# Mutations at the interface of a nanobody designed against a cupin

The starting design was a 120-residue nanobody, modelled with its CDR2 and CDR3 loops against a loop-rich surface of a cupin from Micrococcales. The structures and binding effects described here were predicted by computation, and none was measured.

Target sequence: MITVTTREDTLLDGSATARFIGDDHGADVSFFWVDAAPGKGPGFHWHPYTETWVVLEGSALLEADGESVDARPGDIVTVGAETVHRFRVTGEGNLRMLCIHASPTMIQTFVDQA

Starting nanobody: QVQLVESGGGLVQAGGSLRLSCAASGFTFSDFIMNWFRRAPGKEREFVAAIGHALGRTFYTDSVQGRFTISRDHAKNTVSLQMNSLRPEDTAVYYCAAIGAYRPGTVDYWGQGTRVTVSA

Predicted structure:
Amino acid sequence: MITVTTREDTLLDGSATARFIGDDHGADVSFFWVDAAPGKGPGFHWHPYTETWVVLEGSALLEADGESVDARPGDIVTVGAETVHRFRVTGEGNLRMLCIHASPTMIQTFVDQA
Amino acid sequence: QVQLVESGGGLVQAGGSLRLSCAASGFTFSDFIMNWFRRAPGKEREFVAAIGHALGRTFYTDSVQGRFTISRDHAKNTVSLQMNSLRPEDTAVYYCAAIGAYRPGTVDYWGQGTRVTVSA
Repeated sequence: MITVTTREDTLLDGSATARFIGDDHGADVSFFWVDAAPGKGPGFHWHPYTETWVVLEGSALLEADGESVDARPGDIVTVGAETVHRFRVTGEGNLRMLCIHASPTMIQTFVDQA
Repeated sequence: QVQLVESGGGLVQAGGSLRLSCAASGFTFSDFIMNWFRRAPGKEREFVAAIGHALGRTFYTDSVQGRFTISRDHAKNTVSLQMNSLRPEDTAVYYCAAIGAYRPGTVDYWGQGTRVTVSA
């Protein structure tokens, strides 16, 4: 059985970023399809599953477990389960990136960062 | 008023089984991903299991995969955790938790917890 969902149907309210929750669609993965302006990004958080970032356009500083990566189009970065991480959009243009969660549900635990 | 009330905890010997239950009220149950977390003595809370709000797909932490089963009953607004082949390291306070399916973020609601003790 084939199910088709469009990016437009999964857009977050008032945002150019889409959110695909696998449980809604019979899939075992979930993802954000990020389209975000320079300087944007979430705070530090972790998941009980792995997360894989695929950079499609733009650039980002990806930070995990005290390390950082300047990620560019074509880069694929994997963050292990229970690893505290975040990203920030860098450069002058929007970041377009898939943030793939290895779970049919999205589970995020934010940490308090001073 | 939102409430998550856990029950079914207790003392059990290693190799035994327990079934935890969580009764939910005060919110639209079908809009929430339901979860179990646990906190062992001297440790931080850790994720155990989740079940999706729509098709009921599940995710488990590696240490409980194959031994624990999360389920939900939309008619009764309950979520359960069947725990089989229990080990001393499963000793913890178990918390029911609700995460809004359409508003990603931290846990929206926590229960008060139910204690599970697994003796050797």

With each chain numbered sequentially, the backbone of CDR2 residues His53 to Arg57 formed hydrogen bonds to target Asp23, and Arg57 made a salt bridge with target Asp28. The nanobody's Phe47 and Phe59 rested on a patch around target Pro48. In CDR3, Tyr102 and Pro104 met target Arg19, Ile99 lay against target Ile107, and Thr106 against target Thr109 and Phe110. Each mutant was compared with the baseline, the best design up to that point.

## I33D

I33D, in CDR1, was favored by the calculation and became the baseline. Aspartate kept the isoleucine's packing against target Thr105, but put a negative charge near target Asp23, while nanobody Ile99 lost contact with target Ile107. These contacts did not explain the gain.

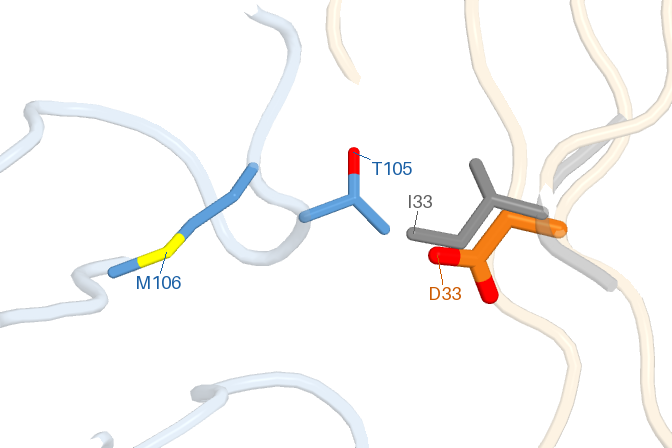
I33D beside target Thr105 and Met106, with the old side chain gray, the new one orange and target residues blue. Here and below, any dashes link polar atoms that lie close in one sampled model; the text counts only contacts that most of the models share.

## Y102Q

The CDR3 mutant Y102Q was predicted to bind much more weakly. Tyr102 had hydrogen-bonded to target Arg19 through its backbone, whereas the mutant could not be placed reliably. Glutamine offers the same backbone groups, so that bond alone did not account for the loss.

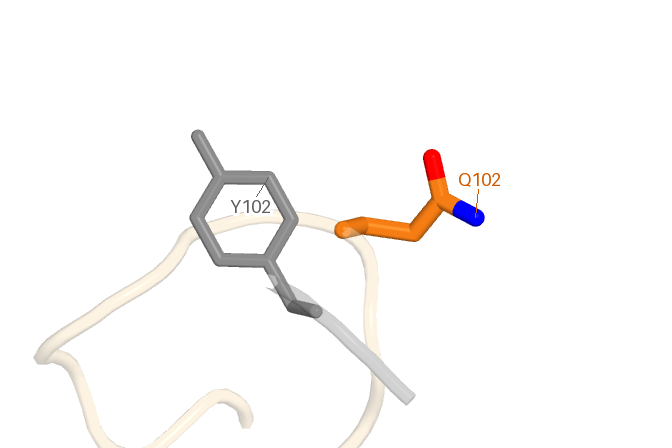
Y102Q laid onto the baseline pose, with no target residue near enough to draw.

## R57P

With R57P the modelled interaction became far weaker, and no dependable pose emerged. Arg57 had paired with target Asp28, hydrogen-bonded to target Asp23 and Ala27, and lain against target Gly26 and Pro104. Proline lacks both the positive charge and the backbone NH, probably making it a poor partner for this acidic site.

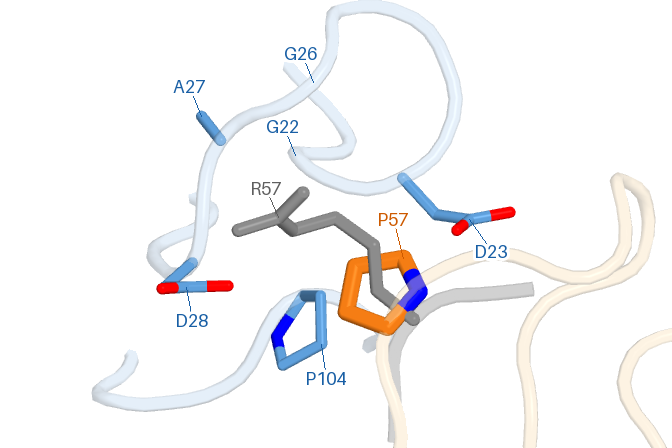
R57P laid onto the baseline pose, among target Asp23, Gly26, Ala27, Asp28 and Pro104.

## I51Y

The calculation strongly disfavored I51Y. Ile51 had made no lasting contact with the target, yet the mutant's placement became uncertain. The larger ring may have disturbed the nanobody's own packing beneath CDR2.

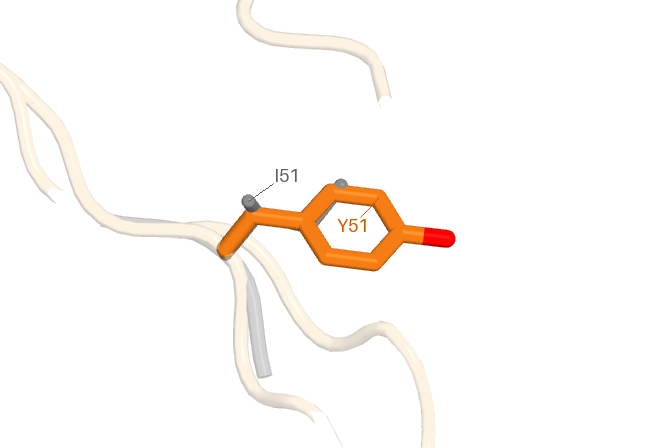
I51Y overlaid on the baseline pose, with no target residue close enough to show.

## F59R

Predicted binding fell sharply with F59R. The CDR2 phenylalanine had covered target Pro48, Tyr49 and Ser103, and with arginine no convincing complex was found. A flexible, charged side chain presumably suited this uncharged patch less well than a flat aromatic ring.

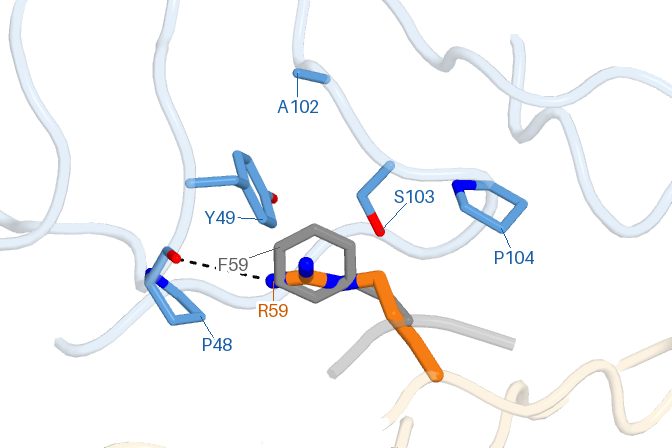
F59R near target Pro48, Tyr49, Ala102, Ser103 and Pro104.

## P104G

P104G strengthened the modelled interaction and joined I33D in the baseline. In the I33D design, the backbone of nanobody Pro104 had hydrogen-bonded to target Gln108. Glycine preserved this bond, and nanobody Ile99 regained its packing against target Ile107. Removing the rigid proline ring may have let CDR3 settle more comfortably.

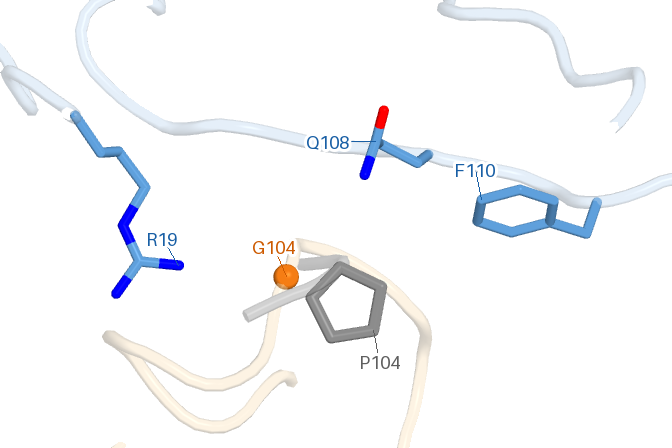
P104G with target Arg19, Gln108 and Phe110.

## A101L

A101L was heavily disfavored in the calculation. The CDR3 alanine had only grazed target Ile21, and the leucine mutant had no well-defined binding mode. There may have been too little room for a larger side chain without reshaping the loop.

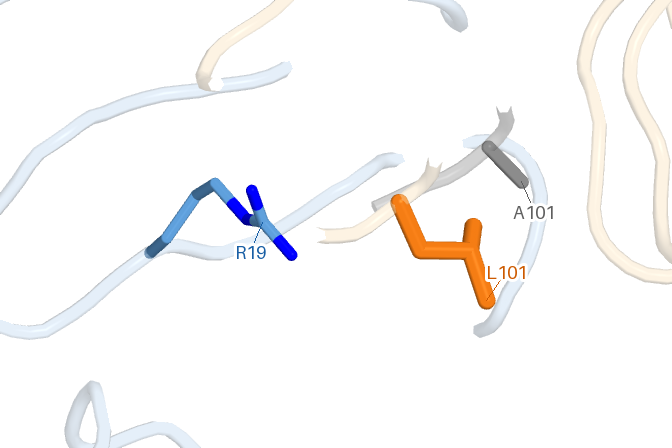
A101L beside target Arg19.

## T58I

Much weaker binding was predicted for T58I. Threonine and isoleucine alike made only glancing contact with target Pro104, although nanobody Ile99 lost its packing against target Ile107. The local contacts left so large an effect unexplained.

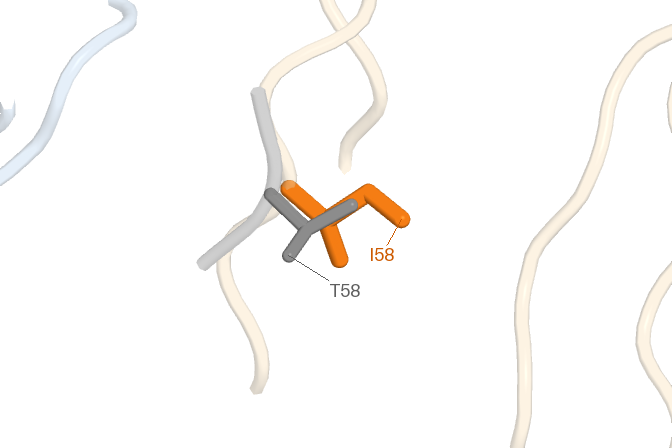
T58I, with no target residue within drawing range.

## Y102G

Y102G greatly weakened the modelled interaction. In the I33D/P104G baseline, Tyr102 lay against target Ile21 and Asp24 and hydrogen-bonded to the latter, besides its backbone bond to target Arg19. The glycine mutant gave no trustworthy pose, perhaps because it both removed those side-chain contacts and loosened an already glycine-rich loop.

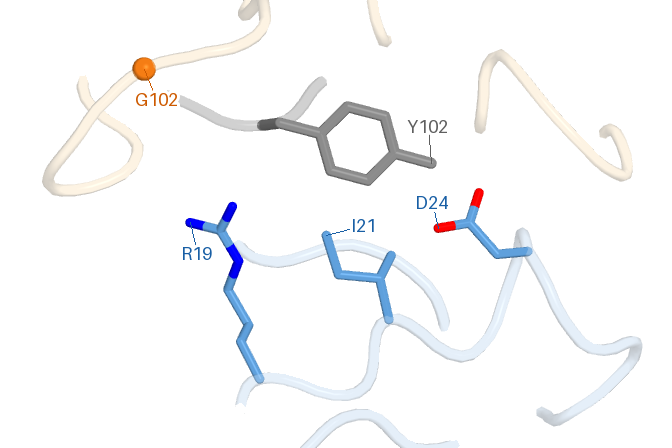
Y102G laid onto the baseline pose, near target Arg19, Ile21 and Asp24.

## T106A

The T106A mutant was expected to bind far more weakly. Thr106 had rested against target Phe110, whereas alanine merely brushed target Gln108. The shorter side chain apparently could not reach the aromatic ring.

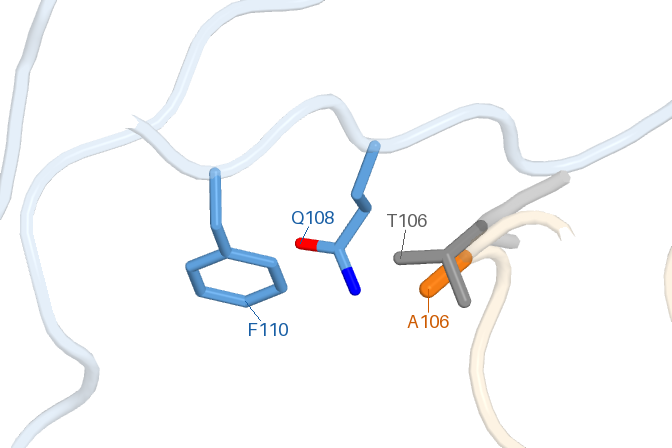
T106A with target Gln108 and Phe110.

## G105R

The calculation disfavored G105R by a wide margin. Gly105 had formed a backbone-to-backbone hydrogen bond with target Gln108, and arginine left the complex without a reliable arrangement. Such close approach of two main chains probably left little space for a long side chain.

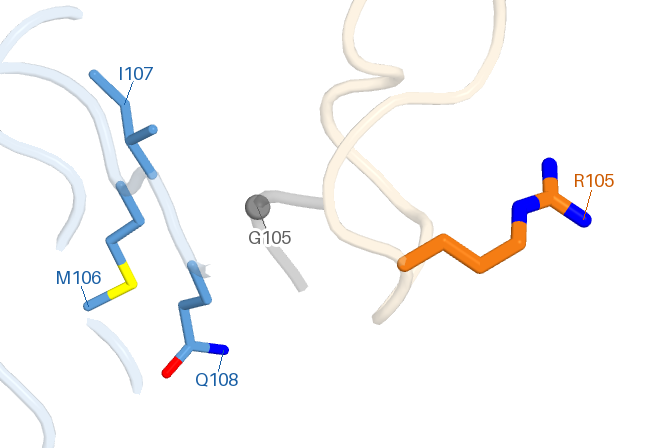
G105R overlaid on the baseline pose, alongside target Met106, Ile107 and Gln108.

## A54V

A54V caused a large drop in predicted binding. Ala54 had nestled against target Asp23 and bonded to it through the backbone, but the valine mutant could not be positioned with confidence. Its branched side chain may have crowded the aspartate or distorted the CDR2 turn around it.

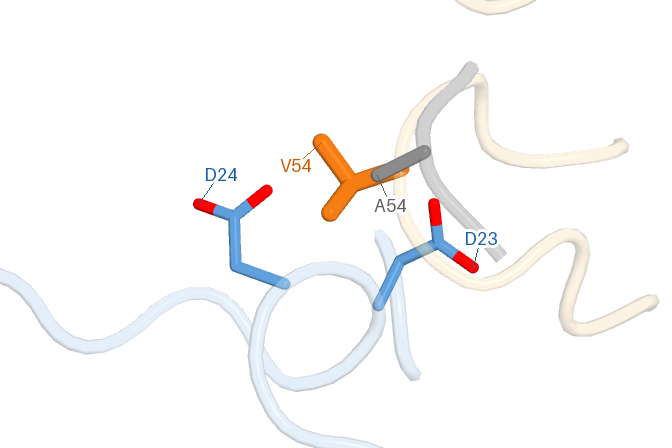
A54V laid onto the baseline pose, next to target Asp23 and Asp24.

## T106V

The modelled interaction was far weaker with T106V. Threonine had contacted target Phe110, while valine yielded no credible pose. Because the two are nearly the same shape, the result suggested a role for the hydroxyl group, although no hydrogen bond from it to the target was evident.

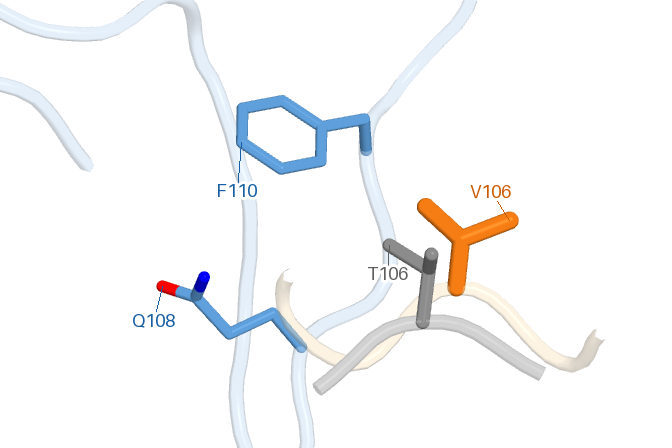
T106V overlaid on the baseline pose, near target Gln108 and Phe110.

## G105D

G105D was strongly disfavored by the calculation. Where glycine had paired with the backbone of target Gln108, aspartate gave no settled binding mode. Since opposite charges both fared badly here, the likelier requirement was glycine's small size or backbone freedom.

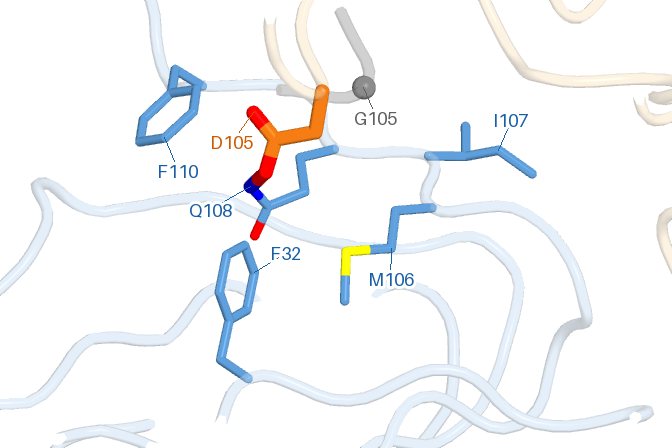
G105D among target Phe32, Met106, Ile107, Gln108 and Phe110.

## Y102Q on I33D/P104G

On this baseline, the Y102Q mutant was predicted to bind more tightly, and the mutation was carried forward. Glutamine kept the backbone bond to target Arg19 but gave up the tyrosine's contacts with target Ile21 and Asp24. Nanobody Arg103 took over, packing against that isoleucine and forming a salt bridge with the aspartate.

The same mutation had been strongly disfavored before P104G, the only sequence difference between the two backgrounds. Glycine may have given the loop the freedom to bring Arg103 into the space vacated by the tyrosine.

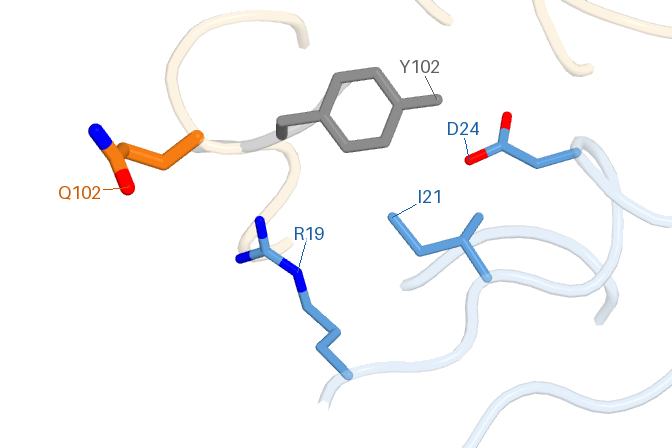
Y102Q with target Arg19, Ile21 and Asp24.

## Q102L

Q102L made the modelled interaction much weaker. Leucine held no steady contact with the target, so the backbone bond to target Arg19 was lost, and nanobody Arg103 no longer lay against target Ile21. A purely nonpolar side chain may have encouraged a different loop conformation.

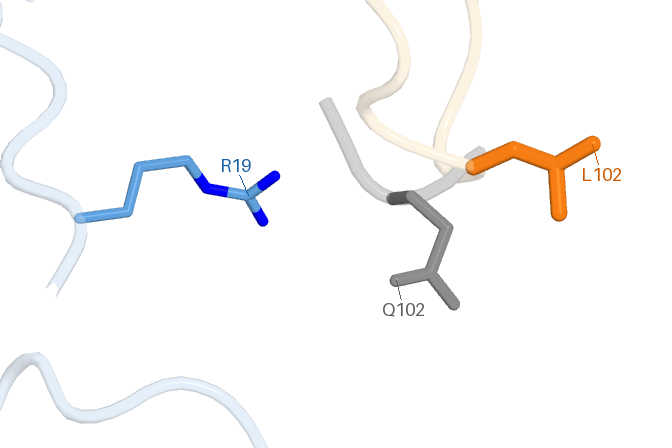
Q102L beside target Arg19.

## R103Y

The R103Y mutant was predicted to bind more weakly. Arginine had supplied packing against target Ile21 and a salt bridge to target Asp24, whereas tyrosine only skimmed target Arg19. Nanobody Gln102 also lost its bond to target Arg19, and new packing of nanobody Thr106 against target Gln108 apparently did not compensate.

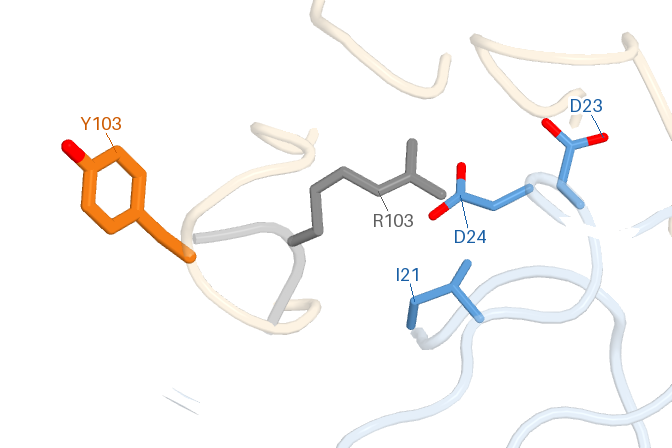
R103Y near target Ile21, Asp23 and Asp24.

## I33D/Y102Q/P104G and the preferences of the target

The best design of the series carried I33D/Y102Q/P104G. The calculation favored it by a large margin over the starting nanobody, and its interface was modelled with confidence.

Final nanobody: QVQLVESGGGLVQAGGSLRLSCAASGFTFSDFDMNWFRRAPGKEREFVAAIGHALGRTFYTDSVQGRFTISRDHAKNTVSLQMNSLRPEDTAVYYCAAIGAQRGGTVDYWGQGTRVTVSA

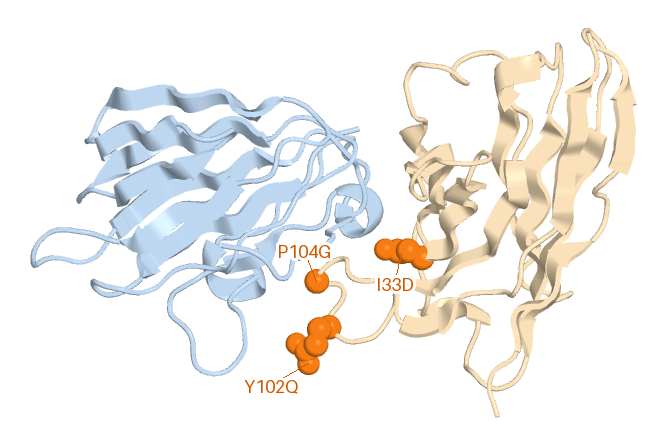
The final complex, with the target pale blue, the nanobody pale orange and side chains differing from the start as orange spheres.

The predictions favored a binder whose CDR2 backbone gathered around target Asp23, with a small alanine at 54, an arginine at 57 to pair with target Asp28, and an aromatic ring at 59 over target Pro48 and Tyr49. Framework Phe47 adjoined this patch but was not varied. Aspartate was preferred to isoleucine at binder position 33, for reasons the contacts did not reveal.

In CDR3, the calculation favored glycines at 104 and 105 for backbone bonding to target Gln108, threonine at 106 against target Phe110, and arginine at 103 to span target Ile21 and Asp24. Polar glutamine was preferred at 102, but only with Gly104 present.

The binder changes to avoid, on these predictions, were added bulk at 51, 54, 101 or 105, proline at 57, arginine at 59, glycine or leucine at 102, tyrosine at 103, and nonpolar replacements for the threonines at 58 and 106.